An arginine on one helix of the ferric uptake regulation protein makes a good landmark for this binding site. It offers a binder a positive charge, hydrogen bond donors and a long side chain to pack against, with a tyrosine and a pair of prolines close by.

The target sequence: MSHSATDKPHDHHHHDDAKGFVRAVEHASEERGLRLTPLRKEVLELVAAAGKPVKAYDLLDHLRERHGNAAPPTVYRALDFLLEHGFIHKLESINAFVSCHHPAEAHQVPFLICDVCSSAQEVCDERVAELIEAQAKAFGFRPQAQTLEVHGICKHCRKG

The starting design, an 88-residue minibinder: QRPSEEFRDVLDEVFREEYDILMAGVDPDADDDSEAVREIYGGPAPRAFTSEEERAALRQLLGEGGLQSPELRRRAREALEREERRAR

Modelled complex:
């Protein structure tokens, strides 16, 4: 079965990684007594399989194609659940969502976002968090939330 | 013809604002087709919107003064005008 062979330069085997991630979330949900409904799982699968940040309206389009009866609250309810329990992140600067693979603290991790291809890379270096904490302390500031998103051009897009 | 990315981004913000207001008291674990959700949205979830239905929904919301943010209201009106020109 072949669909149109339209070029998808960012599509490479994310499906296999996505399945493992979804199974890990199912396991974590059972341990925590969380209700991962079929719809919540389907939205999680779509985010995980995208390979890049995905917008809510793109998720709605996919659900409409599969079910024919999907409305914005269907997507927003699923996204809110996944966000609340730490299974996905929202990238505020581009209003899009990504899988959360970080075995995480309560706060969000920094992201590097490519303005050309929209790829998003987590920054997993504790020194960033330590630096921000030290500066906050020096100013007598108590952080309650943070968002750190760095926009630029990834190595693949820099080569043109 | 499919909507522009700009129009889709504005629609997302608009529908999200409406959703936050309407769903504030609904159990997060209620099923999407439950009576509580259908009471707020007036019945069964609609089929997928066509581009014309999306424009019509935004047009009606703007005419009713439904958006709380004046900036979002302005952006939505401008985006709708551009999208209606594209649809011709």
């Amino acid at each position: 079965m072949s669909h149109s062979a339209t070029d998808k330069p960012h599509d490479h085997h994310h499906h296999d990684d996505a399945k493992g991630f979804v199974r890990a979330v199912e396991h974590a949900s059972e341990e925590r007594g969380l209700r991962l409904t079929p719809l919540r799982k389907e939205v999680l699968e779509l985010v995980a399989a995208a390979g890049k940040p995905v917008k809510a309206y793109d998720l709605l389009d996919h659900l409409r194609e599969r079910h024919g009866n999907a409305a914005p609250p269907t997507v927003y309810r699923a996204l809110d659940f996944l966000l609340e329990h730490g299974f996905i992140h929202k990238l505020e600067s581009i209003n899009a969502f990504v899988s959360c693979h970080h075995p995480a603290e309560a706060h969000q991790v920094p992201f590097l976002i490519c303005d050309v291809c929209s790829s998003a890379q987590e920054v997993c270096d504790e020194r960033v968090a330590e630096l921000i904490e030290a500066q906050a302390k020096a100013f007598g500031f108590r952080p309650q939330a943070q968002t750190l998103e760095v926009h630029g051009i990834c190595k693949h897009c820099r080569k043109g | 013809q499919r909507p522009s990315e700009e129009f889709r981004d504005v629609l997302d913000e608009v529908f999200r604002e409406e959703y936050d207001i309407l769903m504030a008291g609904v159990d997060p674990d209620a099923d999407d087709d439950s009576e509580a959700v259908r009471e707020i949205y007036g019945g069964p979830a609609p089929r997928a919107f066509t581009s014309e239905e999306e424009r019509a929904a935004l047009r009606q919301l703007l005419g009713e003064g439904g958006l709380q943010s004046p900036e979002l209201r302005r952006r939505a009106r401008e985006a709708l005008e551009r999208e209606e020109r594209r649809a011709r």

All structures and outcomes here are computed, so each verdict reflects a prediction and not a laboratory measurement.

That arginine is the target's Arg77. The binder meets it with the end of its first helix and the acidic loop that follows, while more of that helix lies across the target's Tyr57 and Tyr76. A later binder loop passes the target's Arg64. Every substitution is made in the binder, and each mutant is compared with the parent sequence, meaning the best design so far.

What happens on changing alanine 45 to valine? Predicted affinity increases. In the later loop, Ala45 rests against the target's Asn69, whereas the valine has no lasting partner, and the binder's Glu54 also lets go of the target's Tyr57. These lost contacts do not explain the gain, though a branched side chain might restrict the loop's shape. Val45 joins the parent sequence.

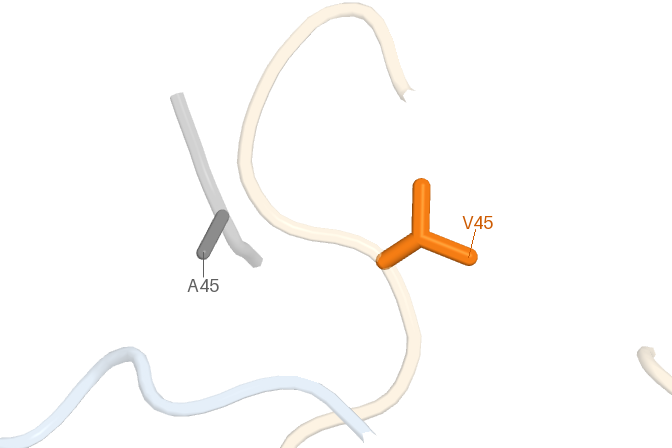
Alanine 45 to valine, with the old binder laid onto the new pose and the old side chain gray, the new one orange; target residues, blue in close-ups, are too distant to draw here. Throughout, dashed lines are the polar contacts of just the one model drawn; the text counts only contacts that most of the models share.

What about glutamate 18 to proline, alanine 48 to serine and phenylalanine 49 to serine together? This mutant is predicted to bind more tightly. Where Phe49 leaned on the target's Arg64, Ser49 hydrogen bonds to both that arginine and the target's Asp61. Position 48 goes from grazing Arg64 to making a backbone hydrogen bond with it, while position 18, in the first helix, has no steady contact before or after. Small polar residues plausibly suit this charged patch, but no single substitution can take the credit. All three are carried forward.

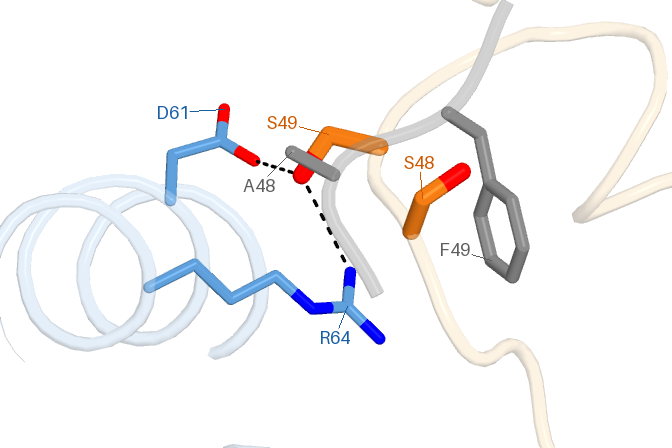
Phenylalanine 49 to serine and alanine 48 to serine, beside the target's Asp61 and Arg64.

How does the first helix respond to changing arginine 16 to glutamate? Computed binding goes down sharply, and the binder can no longer be placed with confidence. Arg16 lies against the target's Tyr76 and forms a salt bridge with its Asp80. Glutamate would bring one negative charge up to another, probably turning attraction into repulsion.

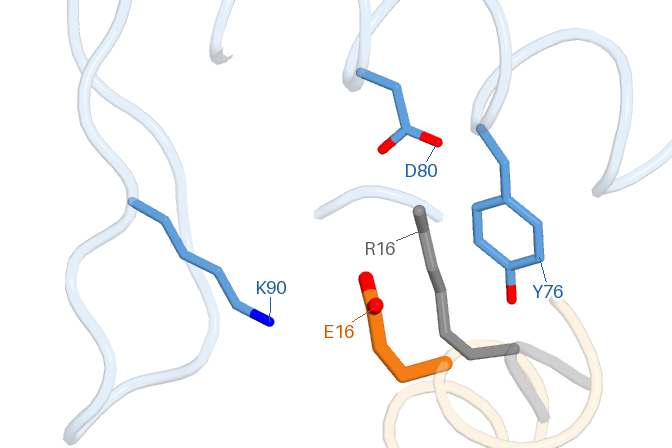
Arginine 16 to glutamate, laid onto the parent's pose, with the target's Tyr76, Asp80 and Lys90.

Does it matter if the acidic loop changes aspartate 32 to glutamate? Predicted affinity stays about the same. Asp32 forms a salt bridge with the target's Arg77, while glutamate, with the same charge and one more carbon, settles on no partner. That bridge appears dispensable in this setting. With nothing gained, the parent sequence keeps aspartate.

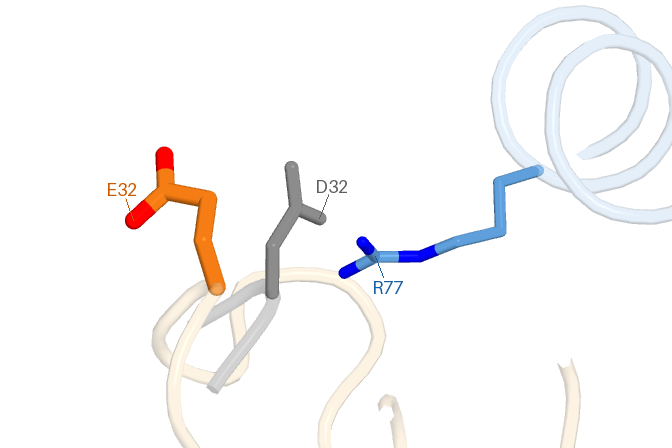
Aspartate 32 to glutamate, shown with the target's Arg77.

What comes of changing phenylalanine 15 to methionine? The substitution is predicted to improve binding. In the parent sequence, this first-helix ring only brushes the target's Tyr57 and Tyr76, and methionine makes no steady contact of its own. Its neighbours gain packing, however: the binder's Tyr19 against the target's Pro72, and the binder's Met23 against the target's Pro73 and Arg77. Some backbone hydrogen bonds disappear, as does a close approach of like charges between binder Arg8 and target Arg64. The flexible side chain may let the helix seat itself better, and Met15 is kept.

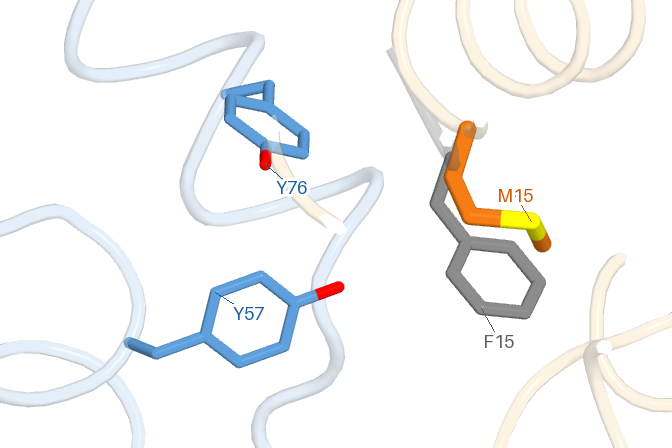
Phenylalanine 15 to methionine, near the target's Tyr57 and Tyr76.

And methionine 23 to tryptophan, further along the same helix? The mutant is expected to be a far weaker binder, and no reliable pose emerges. Met23 fits against the target's Pro73 and Arg77 with a slim chain that can bend around them. A broad, rigid indole probably needs more room than this spot allows.

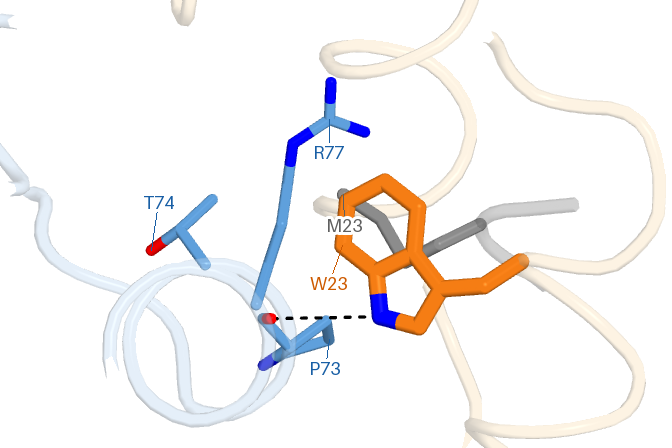
Methionine 23 to tryptophan, with the target's Pro73, Thr74 and Arg77.

What if one mutant combines alanine 30 to proline, aspartate 32 to glutamate and arginine 47 to alanine? Predicted affinity decreases steeply, leaving the binder's position uncertain. In the parent sequence, Ala30 makes a backbone hydrogen bond to the target's Arg77, Asp32 pairs with that arginine and touches the target's Leu39, and Arg47 only skims the target's Arg64. Glutamate 32 was tolerated in an earlier parent, which casts suspicion on the other two substitutions, but this mutant cannot separate them.

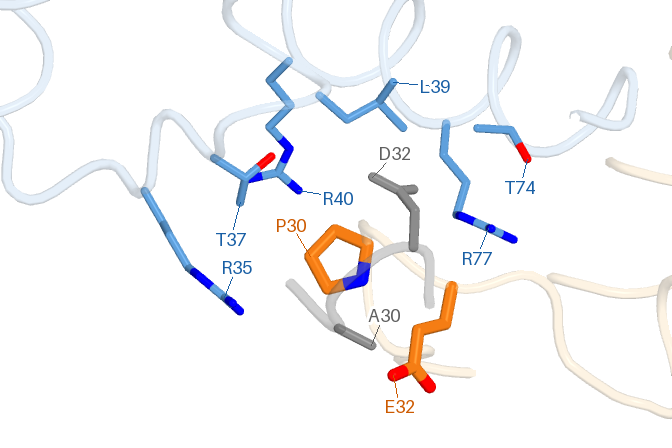
Aspartate 32 to glutamate and alanine 30 to proline, among target residues including Arg35, Leu39, Arg40 and Arg77.

What does alanine 30 to proline do alone? It is predicted to impair binding severely, again without a trustworthy pose, so it could account for the previous result by itself. Proline has no backbone amide hydrogen and restricts how the chain can turn. Either property could upset the loop shape that lets Ala30 hydrogen bond to the target's Arg77.

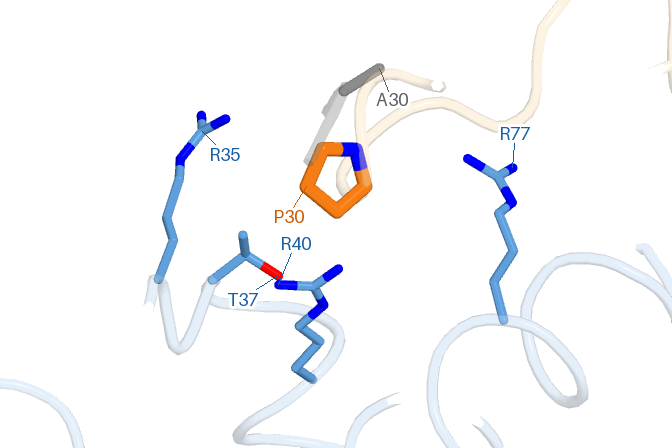
Alanine 30 to proline, with the target's Arg35, Thr37, Arg40 and Arg77.

How do methionine 23 to phenylalanine, alanine 30 to aspartate and serine 48 to valine fare together? Computed binding goes down a long way. Phe23 still lies against the target's Pro73 and Arg77. Asp30 trades the backbone hydrogen bond with Arg77 for a salt bridge to the target's Arg35, and Val48 keeps only a glancing contact with the target's Arg64. The binder's Asp32 also loses its bridge to Arg77. The new charge pair apparently cannot make up for the losses, although the blame cannot be assigned to one substitution.

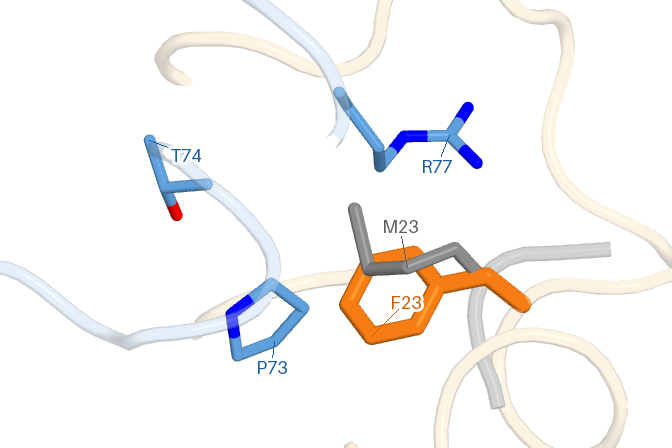
Methionine 23 to phenylalanine, beside the target's Pro73, Thr74 and Arg77.

Back in the later loop, what follows from changing serine 49 to tryptophan? The mutant is predicted to bind much more weakly. Tryptophan spreads over the target's Leu60, Arg64 and Pro72 and makes a backbone hydrogen bond to Arg64, but serine's bond to the target's Asp61 is gone. So are the hydrogen bonds from binder Ala30 to target Arg77 and from binder Tyr41 to the backbone of target Asn69. Extra packing here seems a poor trade for well-placed polar contacts.

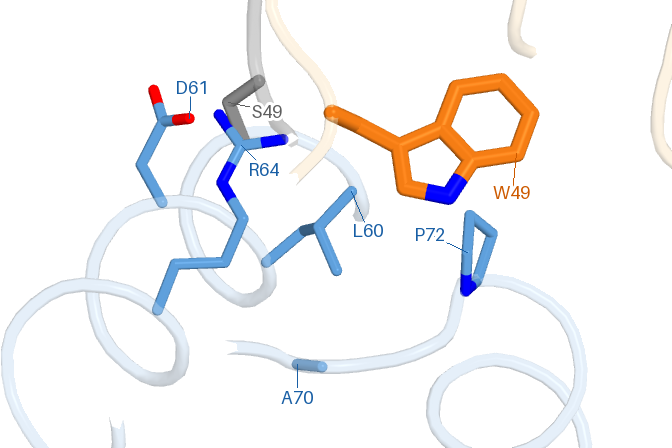
Serine 49 to tryptophan, with target residues including Leu60, Asp61, Arg64 and Pro72.

What is the joint effect of glutamate 5 to leucine, arginine 8 to aspartate and arginine 16 to lysine? Predicted affinity decreases greatly, and the complex has no dependable arrangement. Each original residue forms a salt bridge from the first helix: Glu5 to the target's Lys55, Arg8 to its Asp61 and Arg16 to its Asp80. The arginines also rest on target tyrosines. The substitutions respectively remove a charge, reverse one and shorten the reach of another. The reversal looks the most disruptive chemically, but it is not tested alone.

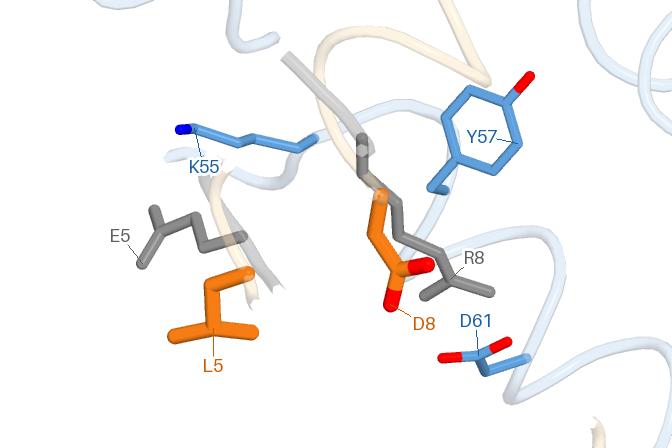
Arginine 8 to aspartate and glutamate 5 to leucine, laid onto the parent's pose, with the target's Lys55, Tyr57 and Asp61.

How about glutamate 39 to arginine, in the second helix? Computed binding is essentially unchanged, and the substitution is not kept. Neither side chain holds on to the target, which may be why this charge reversal is tolerated. Other changes may cancel out: the binder's Asp31 gains contact with the target's Thr37, while its Met23 and Asp32 lose theirs with the target's Arg77.

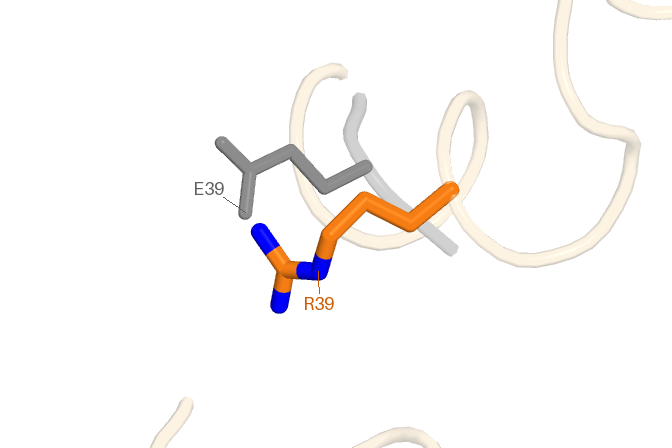
Glutamate 39 to arginine, with the old binder laid onto the new pose and no target residue near enough to draw.

Next door, what happens on changing isoleucine 40 to valine? The mutant is predicted to bind about as well as the parent sequence. Both branched side chains reach the target's Pro73, and the binder's Tyr41 picks up packing against the target's Thr74. Isoleucine's extra carbon seems to matter little, and Ile40 stays.

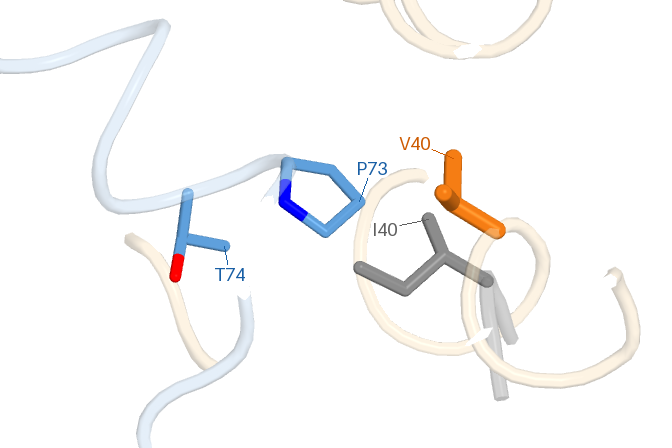
Isoleucine 40 to valine, next to the target's Pro73 and Thr74.

Where does changing proline 46 to glutamate lead? The result is expected to be a much weaker binder. Pro46 nestles against the target's Pro72 and makes a backbone hydrogen bond to its Arg64, whereas glutamate only grazes the target's Arg64, Gly68 and Asn69. The binder shifts, and its Ala30, Ile40 and Tyr41 all lose contacts. Proline probably supplies both a nonpolar surface and the stiffness that holds this loop in place.

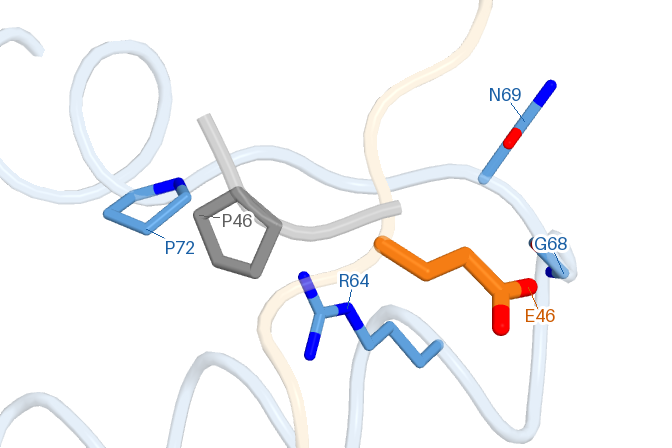
Proline 46 to glutamate, with the target's Arg64, Gly68, Asn69 and Pro72.

What about serine 49 to tyrosine? This substitution is predicted to impair binding heavily. Tyrosine keeps a hydroxyl group, hydrogen bonds to the target's Arg64 and packs against that residue and the target's Pro72, but it misses the target's Asp61. The binder's Leu11 and Asp12 also come away from the target's Tyr57, and its Ala30 loses the bond to the target's Arg77. As with tryptophan, a large ring seems to gain local packing at the expense of the wider fit.

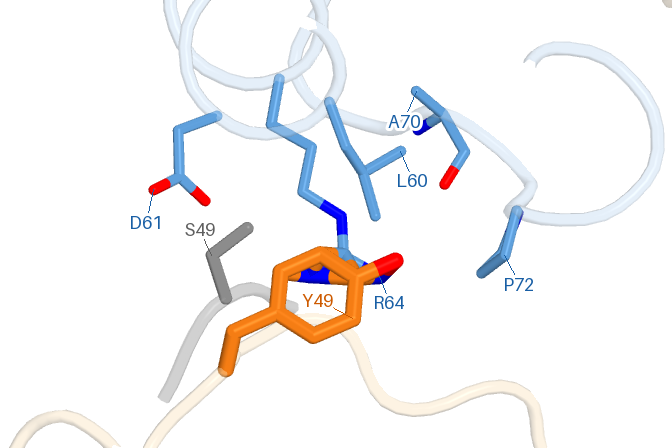
Serine 49 to tyrosine, among target residues including Leu60, Asp61, Arg64 and Pro72.

How does the design take changing tyrosine 19 to valine? Predicted affinity decreases dramatically, with no convincing placement for the binder. From the first helix, Tyr19 covers the target's Pro72, Pro73 and Tyr76, a cluster of rings well suited to an aromatic partner. Valine is likely too short to span them, and it is also less comfortable in a helix.

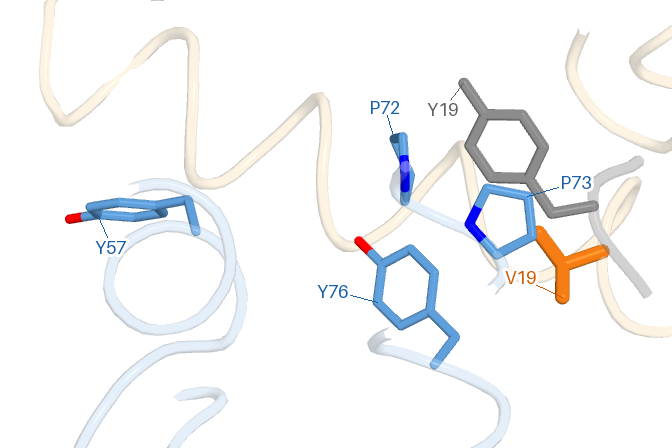
Tyrosine 19 to valine, with the target's Tyr57, Pro72, Pro73 and Tyr76.

What does changing aspartate 9 to tyrosine bring? Computed binding goes down by a wide margin, and the pose becomes uncertain. Asp9, early in the first helix, forms a salt bridge with the target's Lys55. Tyrosine removes the charge and adds bulk, and either could be responsible.

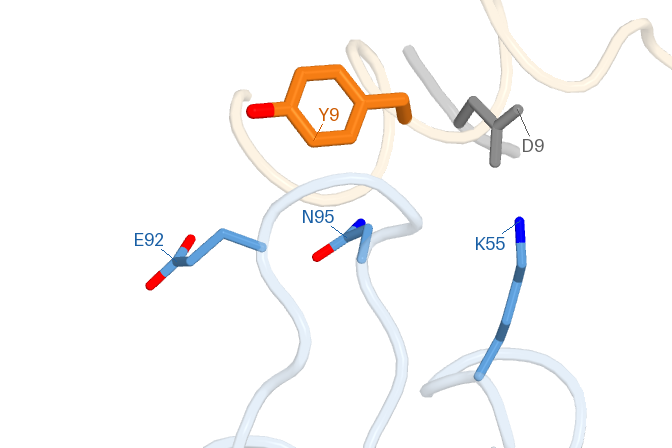
Aspartate 9 to tyrosine, near the target's Lys55, Glu92 and Asn95.

And what of serine 49 to alanine? The mutant is predicted to bind far more weakly. Without the hydroxyl, position 49 loses its hydrogen bonds to the target's Asp61 and Arg64 and finds nothing in their place. The binder's Arg2 also gives up its salt bridge to that aspartate, and its Leu11 and Ile40 lose packing. Bulk alone therefore cannot explain this position. Alanine, tyrosine and tryptophan all lack the bond to Asp61, suggesting that a hydroxyl at serine's short reach is what matters.

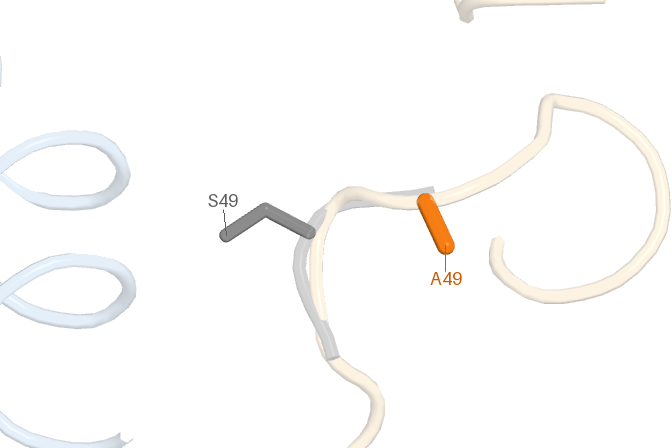
Serine 49 to alanine, with the old binder laid onto the new pose and no target residue within drawing distance.

The best design overall carries alanine 45 to valine, glutamate 18 to proline, alanine 48 to serine, phenylalanine 49 to serine and phenylalanine 15 to methionine. It is predicted to bind far more tightly than the starting design, and its interface is modelled with confidence.

Its sequence: QRPSEEFRDVLDEVMREPYDILMAGVDPDADDDSEAVREIYGGPVPRSSTSEEERAALRQLLGEGGLQSPELRRRAREALEREERRAR

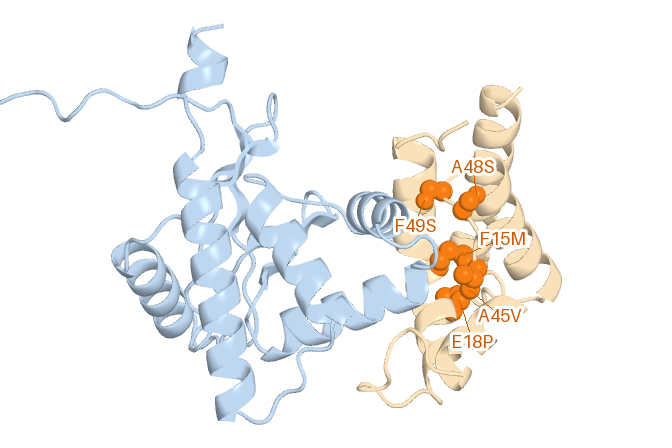
The whole final complex, with the target pale blue, the binder pale orange and the side chains that differ from the start as orange spheres.

Against this target, the predictions favor a binder helix with matching charges around a nonpolar patch. Binder acids at positions 5 and 9 face the target's Lys55, arginines at 8 and 16 pair with its Asp61 and Asp80, and binder Asp12 hydrogen bonds to the target's Tyr76 and Asn95. An aromatic ring at binder position 19 covers the target's prolines, with flexible methionine preferred at 15 and 23. In the binder's loops, they favor alanine at 30 for the backbone bond to the target's Arg77, proline at 46, and serines at 48 and 49 beside the target's Arg64, with the evidence strongest for Ser49, which also reaches the target's Asp61.

Binder positions 32, 39 and 40 show some freedom. What the predictions argue against is reversing the charge at 16, replacing the acid at 9 with a ring, shrinking Tyr19, crowding 23 or 49 with large aromatics, removing the hydroxyl at 49, and putting proline in at 30 or taking it out at 46.